# Designing an antibody Fv against a Thermoproteota RNA polymerase

The target, from a Thermoproteota DNA-directed RNA polymerase: MPNMKQYTERDYIDEKLLMAVDKAAEILAEHISEWSDTIDAYWLLRRHEDEVGIPVTYDIVEQAVEKVRKTLESTDHSVSQVKV

The starting Fv, numbered sequentially along each chain: VH: EVQLVESGAEVKKPGASVKVSCKASGYTFTDSLLHWVRQAPGQRLEWMGWIFVPPGKTKYSQKFQDRVTITRDTSASTAYMELSSLRSEDTAIYYCARLEKFFISPSTGRFSYLLEYWGQGTLVTVSS VL: QSALTQPASVSGSPGQSITISCTGTSSDVGDLEYVSWFQQHPGKAPKLMLYDVSNRPSGVSSRFSGSKSGNTASLTISGLQAEDEADYYCSSRLRDYIYVFGGGTKLTVL

Predicted starting complex, target first:
């Protein structure tokens, strides 16, 4: 049986980063018409830093952009000709 | 007030390298995107590349990518552009320029941006 | 080759209006949504006059206006003054904040 591990400070930090990336991706998706590259996304997310929950870093922005692009790729195969 | 102050004029021989500095003040340097643009005498403006200061990420013009290196020192609020293997056609004024970000307008829904702040320019002369 | 084409020179008399064109010559510059115009006097750094086709930064005279149609952007200067004599460059922002500049237009005020 695997050992039960204590919830560590690193585990807490990792969860906050994952939550921040997920929230950042949600914000980018809500504003999909306003940005087209990672630098636009960085500026947009800095304006929503209070919603992200931690300071916006470039790593958070890159991960969030990648999540949105992967979602669009999946949707693109299904409904790519219908864009808002 | 936003200011970009570049290093002084340089005279170089062909084959040498030059490193131009751009010291920023009046804004948060660590949140900036800085561009380097050059202009040979009587010629048009030519984009060389940029550095996005937070990660130190760079993008270079295809023309210069084999010879240009753009870096920054966040503790000194300074960006640098180094151009190697200099030739006489590299004689030019080298500018740093900063993107002034704007908030997205509710009426347009678009990011607005501009190269509003320019350094004074650094003349680099390459001659034998 | 240049992705943005400008006339080499244009001239006008004081009080007249003139227009400088900036034509996209490749698909990379697309519909010119992000065109800016710069004024440059001899020995000076470029000064931003217009951004996003038609917007003026603070401190730029309303005599400077911009428009676009198709793949051509235009800078119009009304009420020409001697101080308007300069080189004018259009630029476009491409994807990933790559910039391209037109070849420049020398404006002479006669």
């Amino acid at each position: 049986m695997p050992n039960m591990k204590q919830y560590t400070e690193r585990d807490y930090i990792d969860e906050k980063l994952l939550m921040a990336v997920d929230k950042a991706a949600e914000i980018l998706a809500e504003h999909i018409s306003e940005w087209s590259d990672t630098i636009d996304a960085y500026w947009l997310l800095r304006r929503h830093e209070d919603e992200v929950g931690i300071p916006v870093t470039y790593d958070i922005v890159e991960q969030a952009v990648e999540k949105v692009r992967k979602t669009l790729e999946s949707t693109d195969h299904s409904v790519s000709q219908v864009k808002v | 007030e936003v200011q970009l102050v570049e290093s002084g004029a340089e005279v170089k021989k062909p084959g040498a390298s030059v490193k131009v500095s751009c010291k920023a003040s009046g804004y948060t340097f660590t949140d900036s995107l800085l561009h380097w643009v050059r202009q040979a005498p009587g010629q048009r403006l030519e984009w060389m590349g940029w550095i996005f200061v937070p990660p130190g990420k760079t993008k270079y013009s295809q023309k210069f990518q084999d010879r240009v290196t753009i870096t920054r020192d966040t503790s000194a609020s300074t960006a640098y552009m180094e151009l190697s293997s200099l030739r006489s056609e590299d004689t030019a004024i080298y500018y740093c320029a900063r993107l002034e970000k704007f908030f997205i307008s509710p009426s347009t829904g678009r990011f607005s941006y501009l190269l509003e702040y320019w350094g004074q320019g650094t003349l680099v002369t390459v001659s034998s | 080759q240049s992705a943005l084409t400008q006339p080499a020179s244009v001239s006008g008399s004081p009080g007249q209006s003139i227009t400088i064109s900036c034509t996209g010559t490749s698909s990379d510059v697309g519909d010119l949504e992000y065109v800016s115009w710069f004024q440059q006097h001899p020995g000076k750094a470029p000064k931003l006059m217009l951004y996003d086709v038609s917007n003026r930064p603070s401190g730029v005279s309303s005599r400077f206006s911009g428009s676009k149609s198709g793949n051509t952007a235009s800078l119009t200067i009304s009420g020409l003054q001697a101080e308007d004599e300069a080189d004018y460059y259009c630029s476009s922002r491409l994807r990933d904040y790559i910039y391209v500049f037109g070849g420049g237009t020398k404006l002479t005020v006669l």

All structures and binding outcomes here come from computation, and none has been measured.

## The heavy-chain loops

Round 1 tries heavy-chain F52W + P54I, and the pair is predicted to be harmful. Both positions are in CDR-H2. F52 rests against the target's I39, Y42 and Y58, while P54 just grazes Y42. The variant cannot be placed reliably on the target, so there are no new contacts to read. The larger ring may crowd the site, or the loop may miss its rigid proline. The starting design stays.

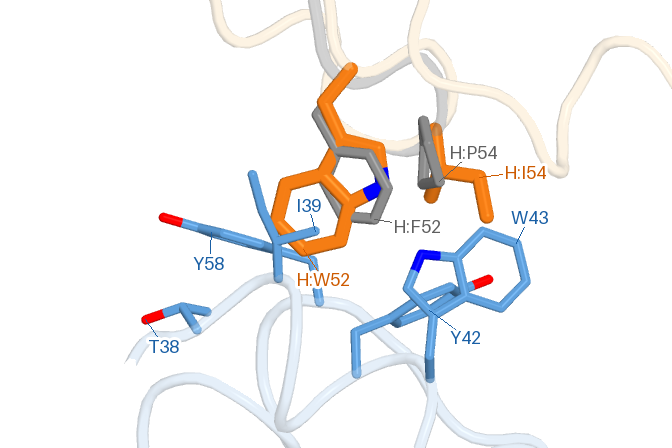
Heavy-chain F52W + P54I near target I39, Y42, W43 and Y58, with old side chains in gray, new ones in orange and target residues in blue. Here and below, any dashes link polar atoms that lie close in one sampled model; the text counts only contacts that most of the models share.

In round 2, heavy-chain F103P is predicted to be helpful. This CDR-H3 phenylalanine only brushes the target's R47, and the proline makes no lasting contact. The pose shifts, however. Heavy-chain D31 now leans on target Y42 and R46 and trades its packing against W43 for a backbone hydrogen bond, while heavy-chain F111 lets go of L44 and R47. Proline restricts the backbone, so the benefit may come from loop shape. This becomes the best design so far.

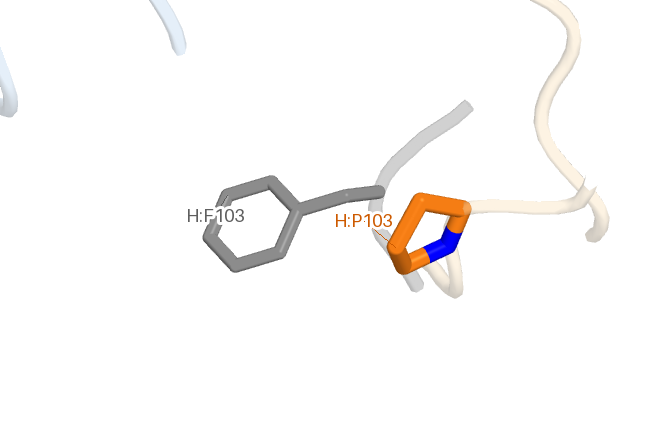
Heavy-chain F103P, with the old binder laid onto the new pose and no target residue close enough to draw.

## Light-chain Y97 and the contacts around target Y42

Round 3 makes the light-chain substitution Y97V, which is predicted to be very harmful. In CDR-L3, the tyrosine hydrogen-bonds to the target's loop residue D37 and lies against both D37 and I39. Valine, short and without a hydroxyl, keeps only I39. The binder also moves, and heavy-chain D31 loses its hold on target Y42 and its backbone bond to W43. New contacts elsewhere, including a salt bridge from heavy-chain K59 to target E62, do not make up the difference.

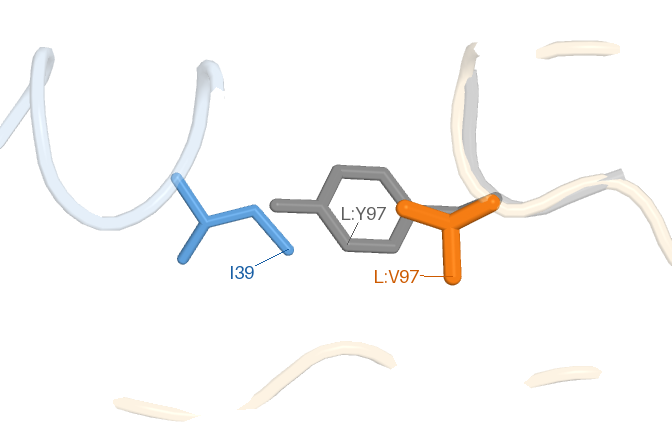
Light-chain Y97V beside target I39, with the old binder laid onto the new pose.

Heavy-chain D31V + light-chain Y97W, in round 4, is also predicted to do great harm. The model finds no convincing placement for this variant. Valine cannot reproduce the salt bridge from D31, in CDR-H1, to target R46, or its hydrogen bond to Y42. Tryptophan keeps position 97 aromatic, but is bulkier and lacks the hydroxyl suited to target D37. Either change could be responsible, and neither is kept.

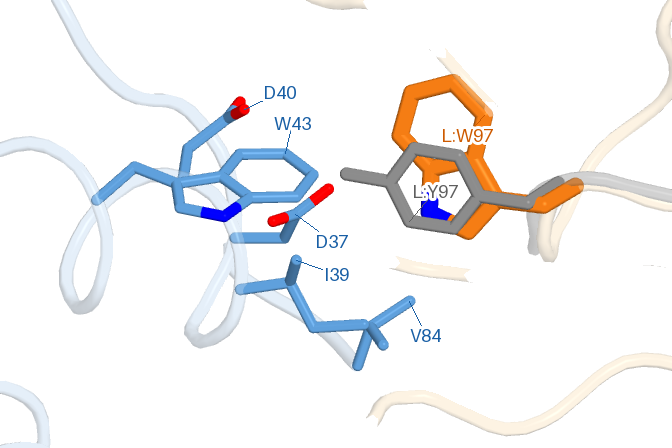
Light-chain Y97W near target D37, I39, D40 and W43, with the variant laid onto the earlier design's pose.

Round 5 tests heavy-chain P54V alone, and the predicted harm is large. In the best design so far, P54 sits against the ring of target Y42. With valine there, the complex has no dependable pose. Valine is hydrophobic and close to proline in size, which suggests that the position needs proline's particular shape or its constraint on the CDR-H2 backbone.

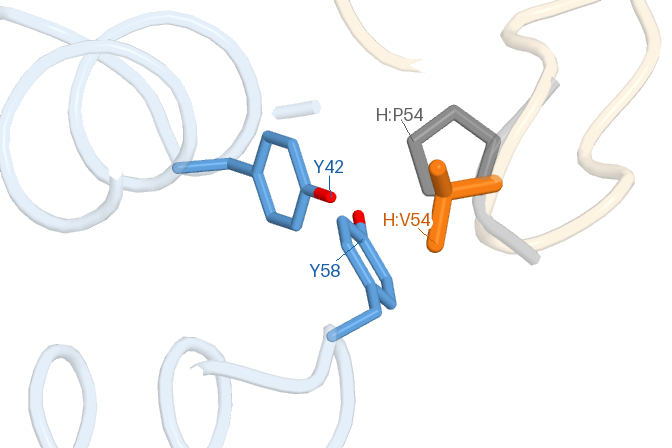
Heavy-chain P54V near target Y42 and Y58, with the variant laid onto the earlier design's pose.

For round 6 the substitutions are heavy-chain F52T + P54I, a combination predicted to be severely harmful. F52 by now touches target W43 as well as I39, Y42 and Y58, and a small, polar threonine is unlikely to cover that surface. Again the pose is uncertain. Since replacing P54 is damaging by itself in round 5, the result cannot be pinned on position 52.

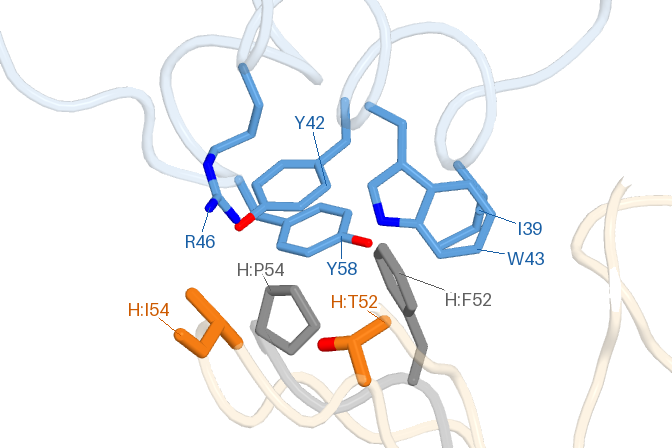
Heavy-chain F52T + P54I near target I39, Y42, W43, R46 and Y58.

## CDR-H3 and target E34

Round 7 brings heavy-chain K101Y + G109N, predicted to be very helpful. K101 forms a salt bridge with target D40 and lies along W43. The tyrosine gives up the salt bridge but stays against W43. G109 hardly reaches target S33 and E34, whereas the asparagine hydrogen-bonds to H31, E34, R47 and H48, adds a backbone bond to E34, and nestles against E34 and L44. Its amide can both donate and accept hydrogen bonds, which suits this mixed polar site.

The neighbors change too: heavy-chain T108 gains hydrogen bonds to target E34 and R47, and heavy-chain P103 settles against R47, although heavy-chain Y113 loses a bond to D40. The new network is a plausible source of the gain, but neither substitution is tested alone. Both join F103P in the best design so far.

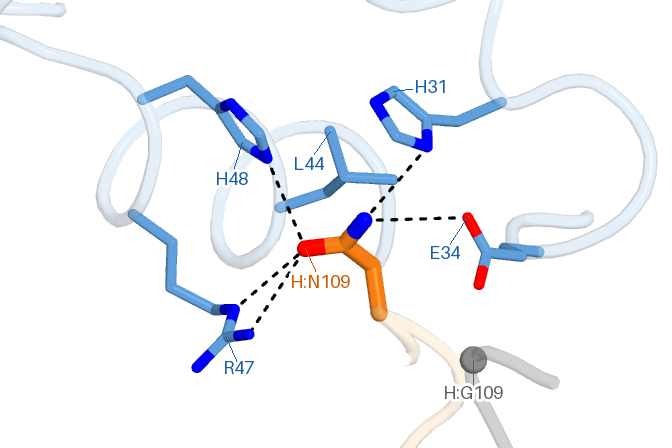
Heavy-chain G109N among target H31, E34, L44, R47 and H48, with the old binder laid onto the new pose.

Next door, round 8's heavy-chain R110V is predicted to be highly harmful. The arginine lies against target E34, and valine makes no stable contact. Heavy-chain T108 also loses its bonds to E34 and R47, and heavy-chain P103 leaves R47. A long, positively charged side chain next to the acidic E34 may help hold this whole stretch of loop in place.

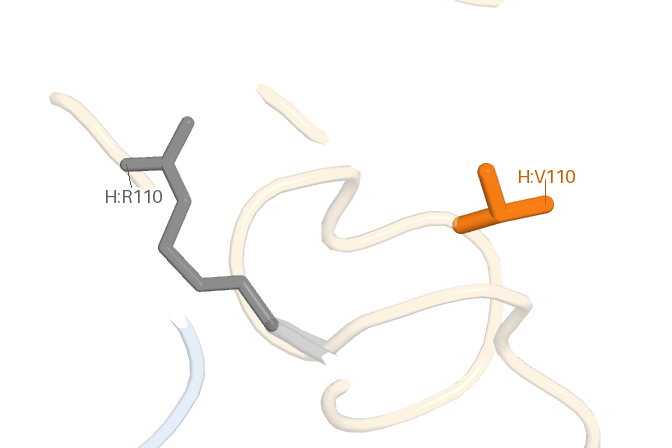
Heavy-chain R110V, with the old binder laid onto the new pose and no target residue within drawing range.

Great harm is again the prediction in round 9, for heavy-chain F52V + N109H. No trustworthy pose emerges. Valine removes the ring that spans the target's I39, Y42, W43 and Y58. Histidine can form hydrogen bonds, but may be too large or wrongly shaped to meet target H31, E34, R47 and H48 as asparagine does. The two effects cannot be separated.

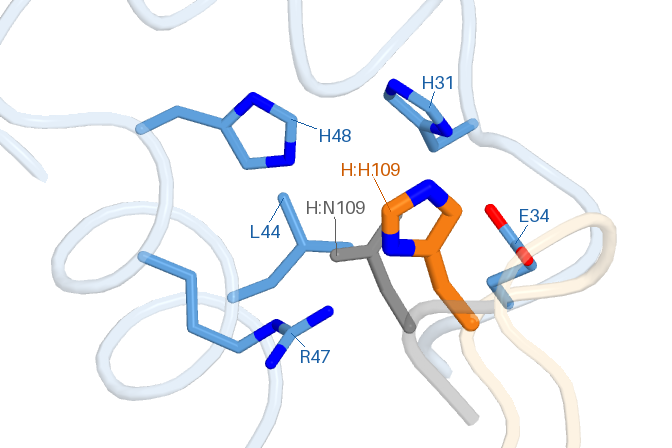
Heavy-chain N109H near target H31, E34, L44, R47 and H48, with the variant laid onto the earlier design's pose.

## Around target I39, W43 and Y58

Round 10 introduces heavy-chain P55S, and it is predicted to be strongly harmful. P55 rests on target Y58, and the serine variant has no reliable pose. Serine is more flexible and offers little nonpolar surface to a tyrosine ring. Together with round 5, this suggests that the adjacent prolines both shape CDR-H2 and provide its contact surface.

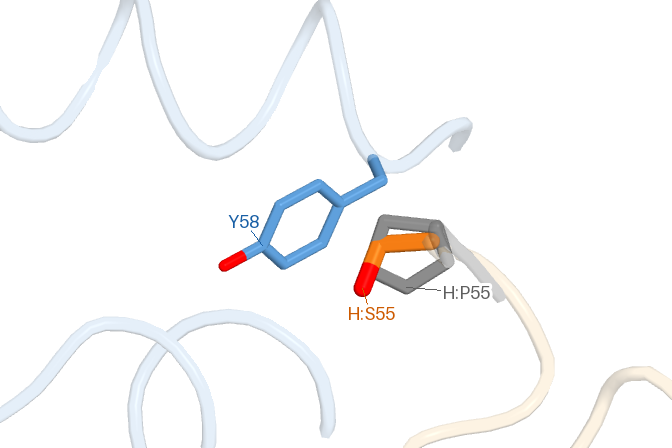
Heavy-chain P55S beside target Y58.

With heavy-chain L33M in round 11, the model predicts a very harmful effect. This CDR-H1 leucine touches target I39 and W43, while methionine retains only I39. Heavy-chain D31 loses its backbone bond to W43, and light-chain Y97 swaps target D37 for D40. A new backbone bond from heavy-chain P106 to target R47 does not compensate. Both side chains are hydrophobic, so leucine's branched shape may be what fits.

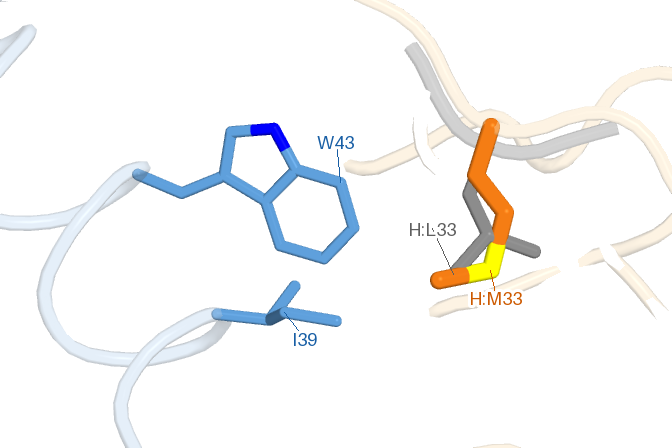
Heavy-chain L33M beside target I39 and W43.

Round 12 pairs heavy-chain F52L + R110N and is predicted to be markedly harmful. Leucine keeps target Y42, W43 and Y58 but loses I39, and asparagine has no consistent contact where arginine met E34. The pose shifts, separating heavy-chain D31 and P54 from target Y42, and heavy-chain Y101 from W43. Round 8 shows that replacing R110 can be costly alone, so leucine's share is unclear.

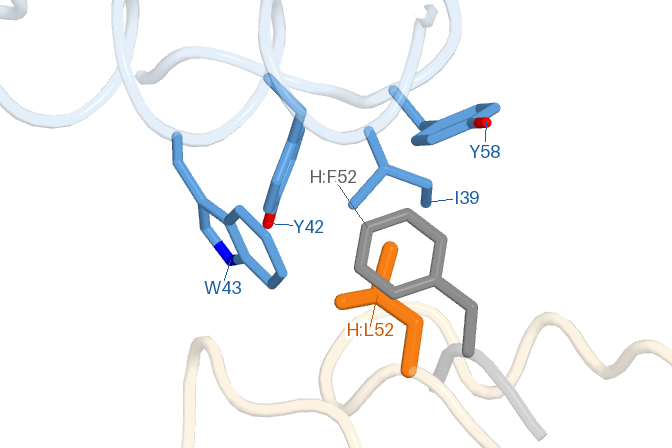
Heavy-chain F52L among target I39, Y42, W43 and Y58.

In round 13, heavy-chain Y101M + light-chain R95G is predicted to do serious harm. Methionine still touches target W43, as tyrosine does. Glycine removes a positive charge near the target's K83, which ought to ease repulsion, and the only loss elsewhere is heavy-chain D31's packing against target Y42. These contacts do not explain so large a drop.

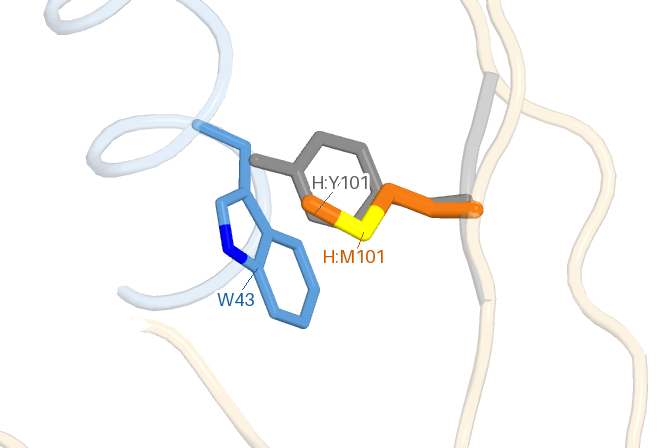
Heavy-chain Y101M beside target W43.

## Near target R46 and R47

Heavy-chain T108F + F111W, the pair in round 14, is predicted to be very harmful. Tryptophan keeps F111's contacts with target W43, L44 and R47, adds D40, and hydrogen-bonds to the backbone of E34. But phenylalanine at 108 makes no lasting contact, so threonine's bonds to E34 and R47 disappear. Heavy-chain N109 also loses its bonds to target H31 and E34. The weakened polar network probably outweighs the added packing, though either substitution could be disturbing it.

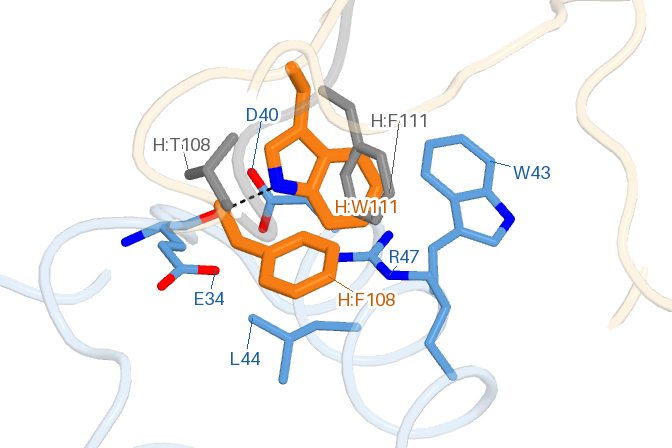
Heavy-chain T108F + F111W near target E34, D40, W43, L44 and R47.

Round 15 tries heavy-chain T28I, which is predicted to be harmless, with no clear benefit. The CDR-H1 threonine has no regular contact with the target, and isoleucine only skims R46. The position seems too peripheral for this change to matter, and it is not carried forward.

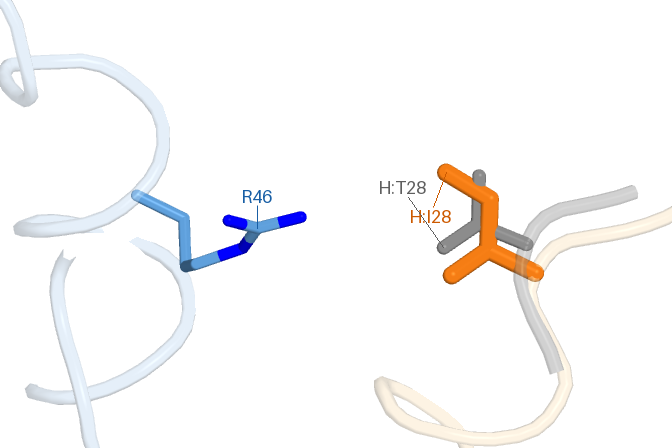
Heavy-chain T28I near target R46.

## The whole interface

The best design overall comes from round 7 and carries heavy-chain F103P + K101Y + G109N. It is predicted to bind far better than the start, with a confidently modelled interface.

Its sequence: VH: EVQLVESGAEVKKPGASVKVSCKASGYTFTDSLLHWVRQAPGQRLEWMGWIFVPPGKTKYSQKFQDRVTITRDTSASTAYMELSSLRSEDTAIYYCARLEYFPISPSTNRFSYLLEYWGQGTLVTVSS VL: QSALTQPASVSGSPGQSITISCTGTSSDVGDLEYVSWFQQHPGKAPKLMLYDVSNRPSGVSSRFSGSKSGNTASLTISGLQAEDEADYYCSSRLRDYIYVFGGGTKLTVL

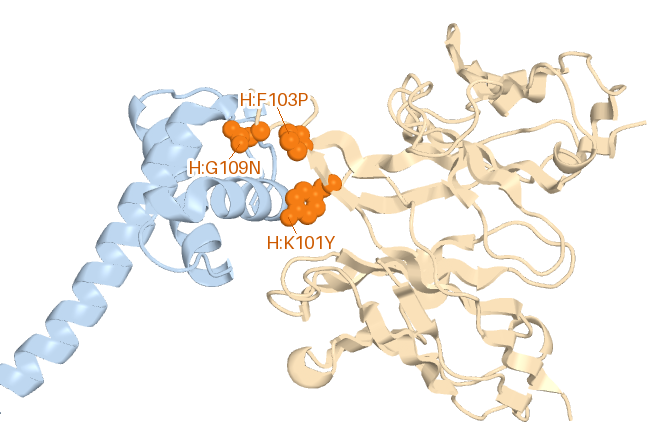
The final complex, with the target in pale blue, the binder in pale orange and the side chains that differ from the start as orange spheres.

The predictions favor close-fitting nonpolar and aromatic side chains over the target's I39, Y42, W43 and Y58. The heavy chain supplies L33, W50, F52, P54, P55, Y101, F111 and Y113. Single substitutions support the leucine and both prolines. The case for F52, Y101 and F111 is less direct, since each is changed only alongside another residue, and W50 and Y113 are untested.

At target H31, E34, R47 and H48, the predictions favor compact hydrogen-bonding side chains, heavy-chain T108 and N109, flanked by the long, basic R110. Proline at heavy-chain 103 is preferred to phenylalanine, possibly for loop shape. Target D37 is well served by the tyrosine at light-chain 97, and target R46 by the acidic heavy-chain D31.

The changes to avoid, on these predictions, are replacing the CDR-H2 prolines, shrinking light-chain Y97 or heavy-chain R110, and disturbing the hydrogen bonds around target E34. Even a mild swap such as heavy-chain L33M can be costly, so the modelled interface appears to reward exact shape as well as suitable chemistry.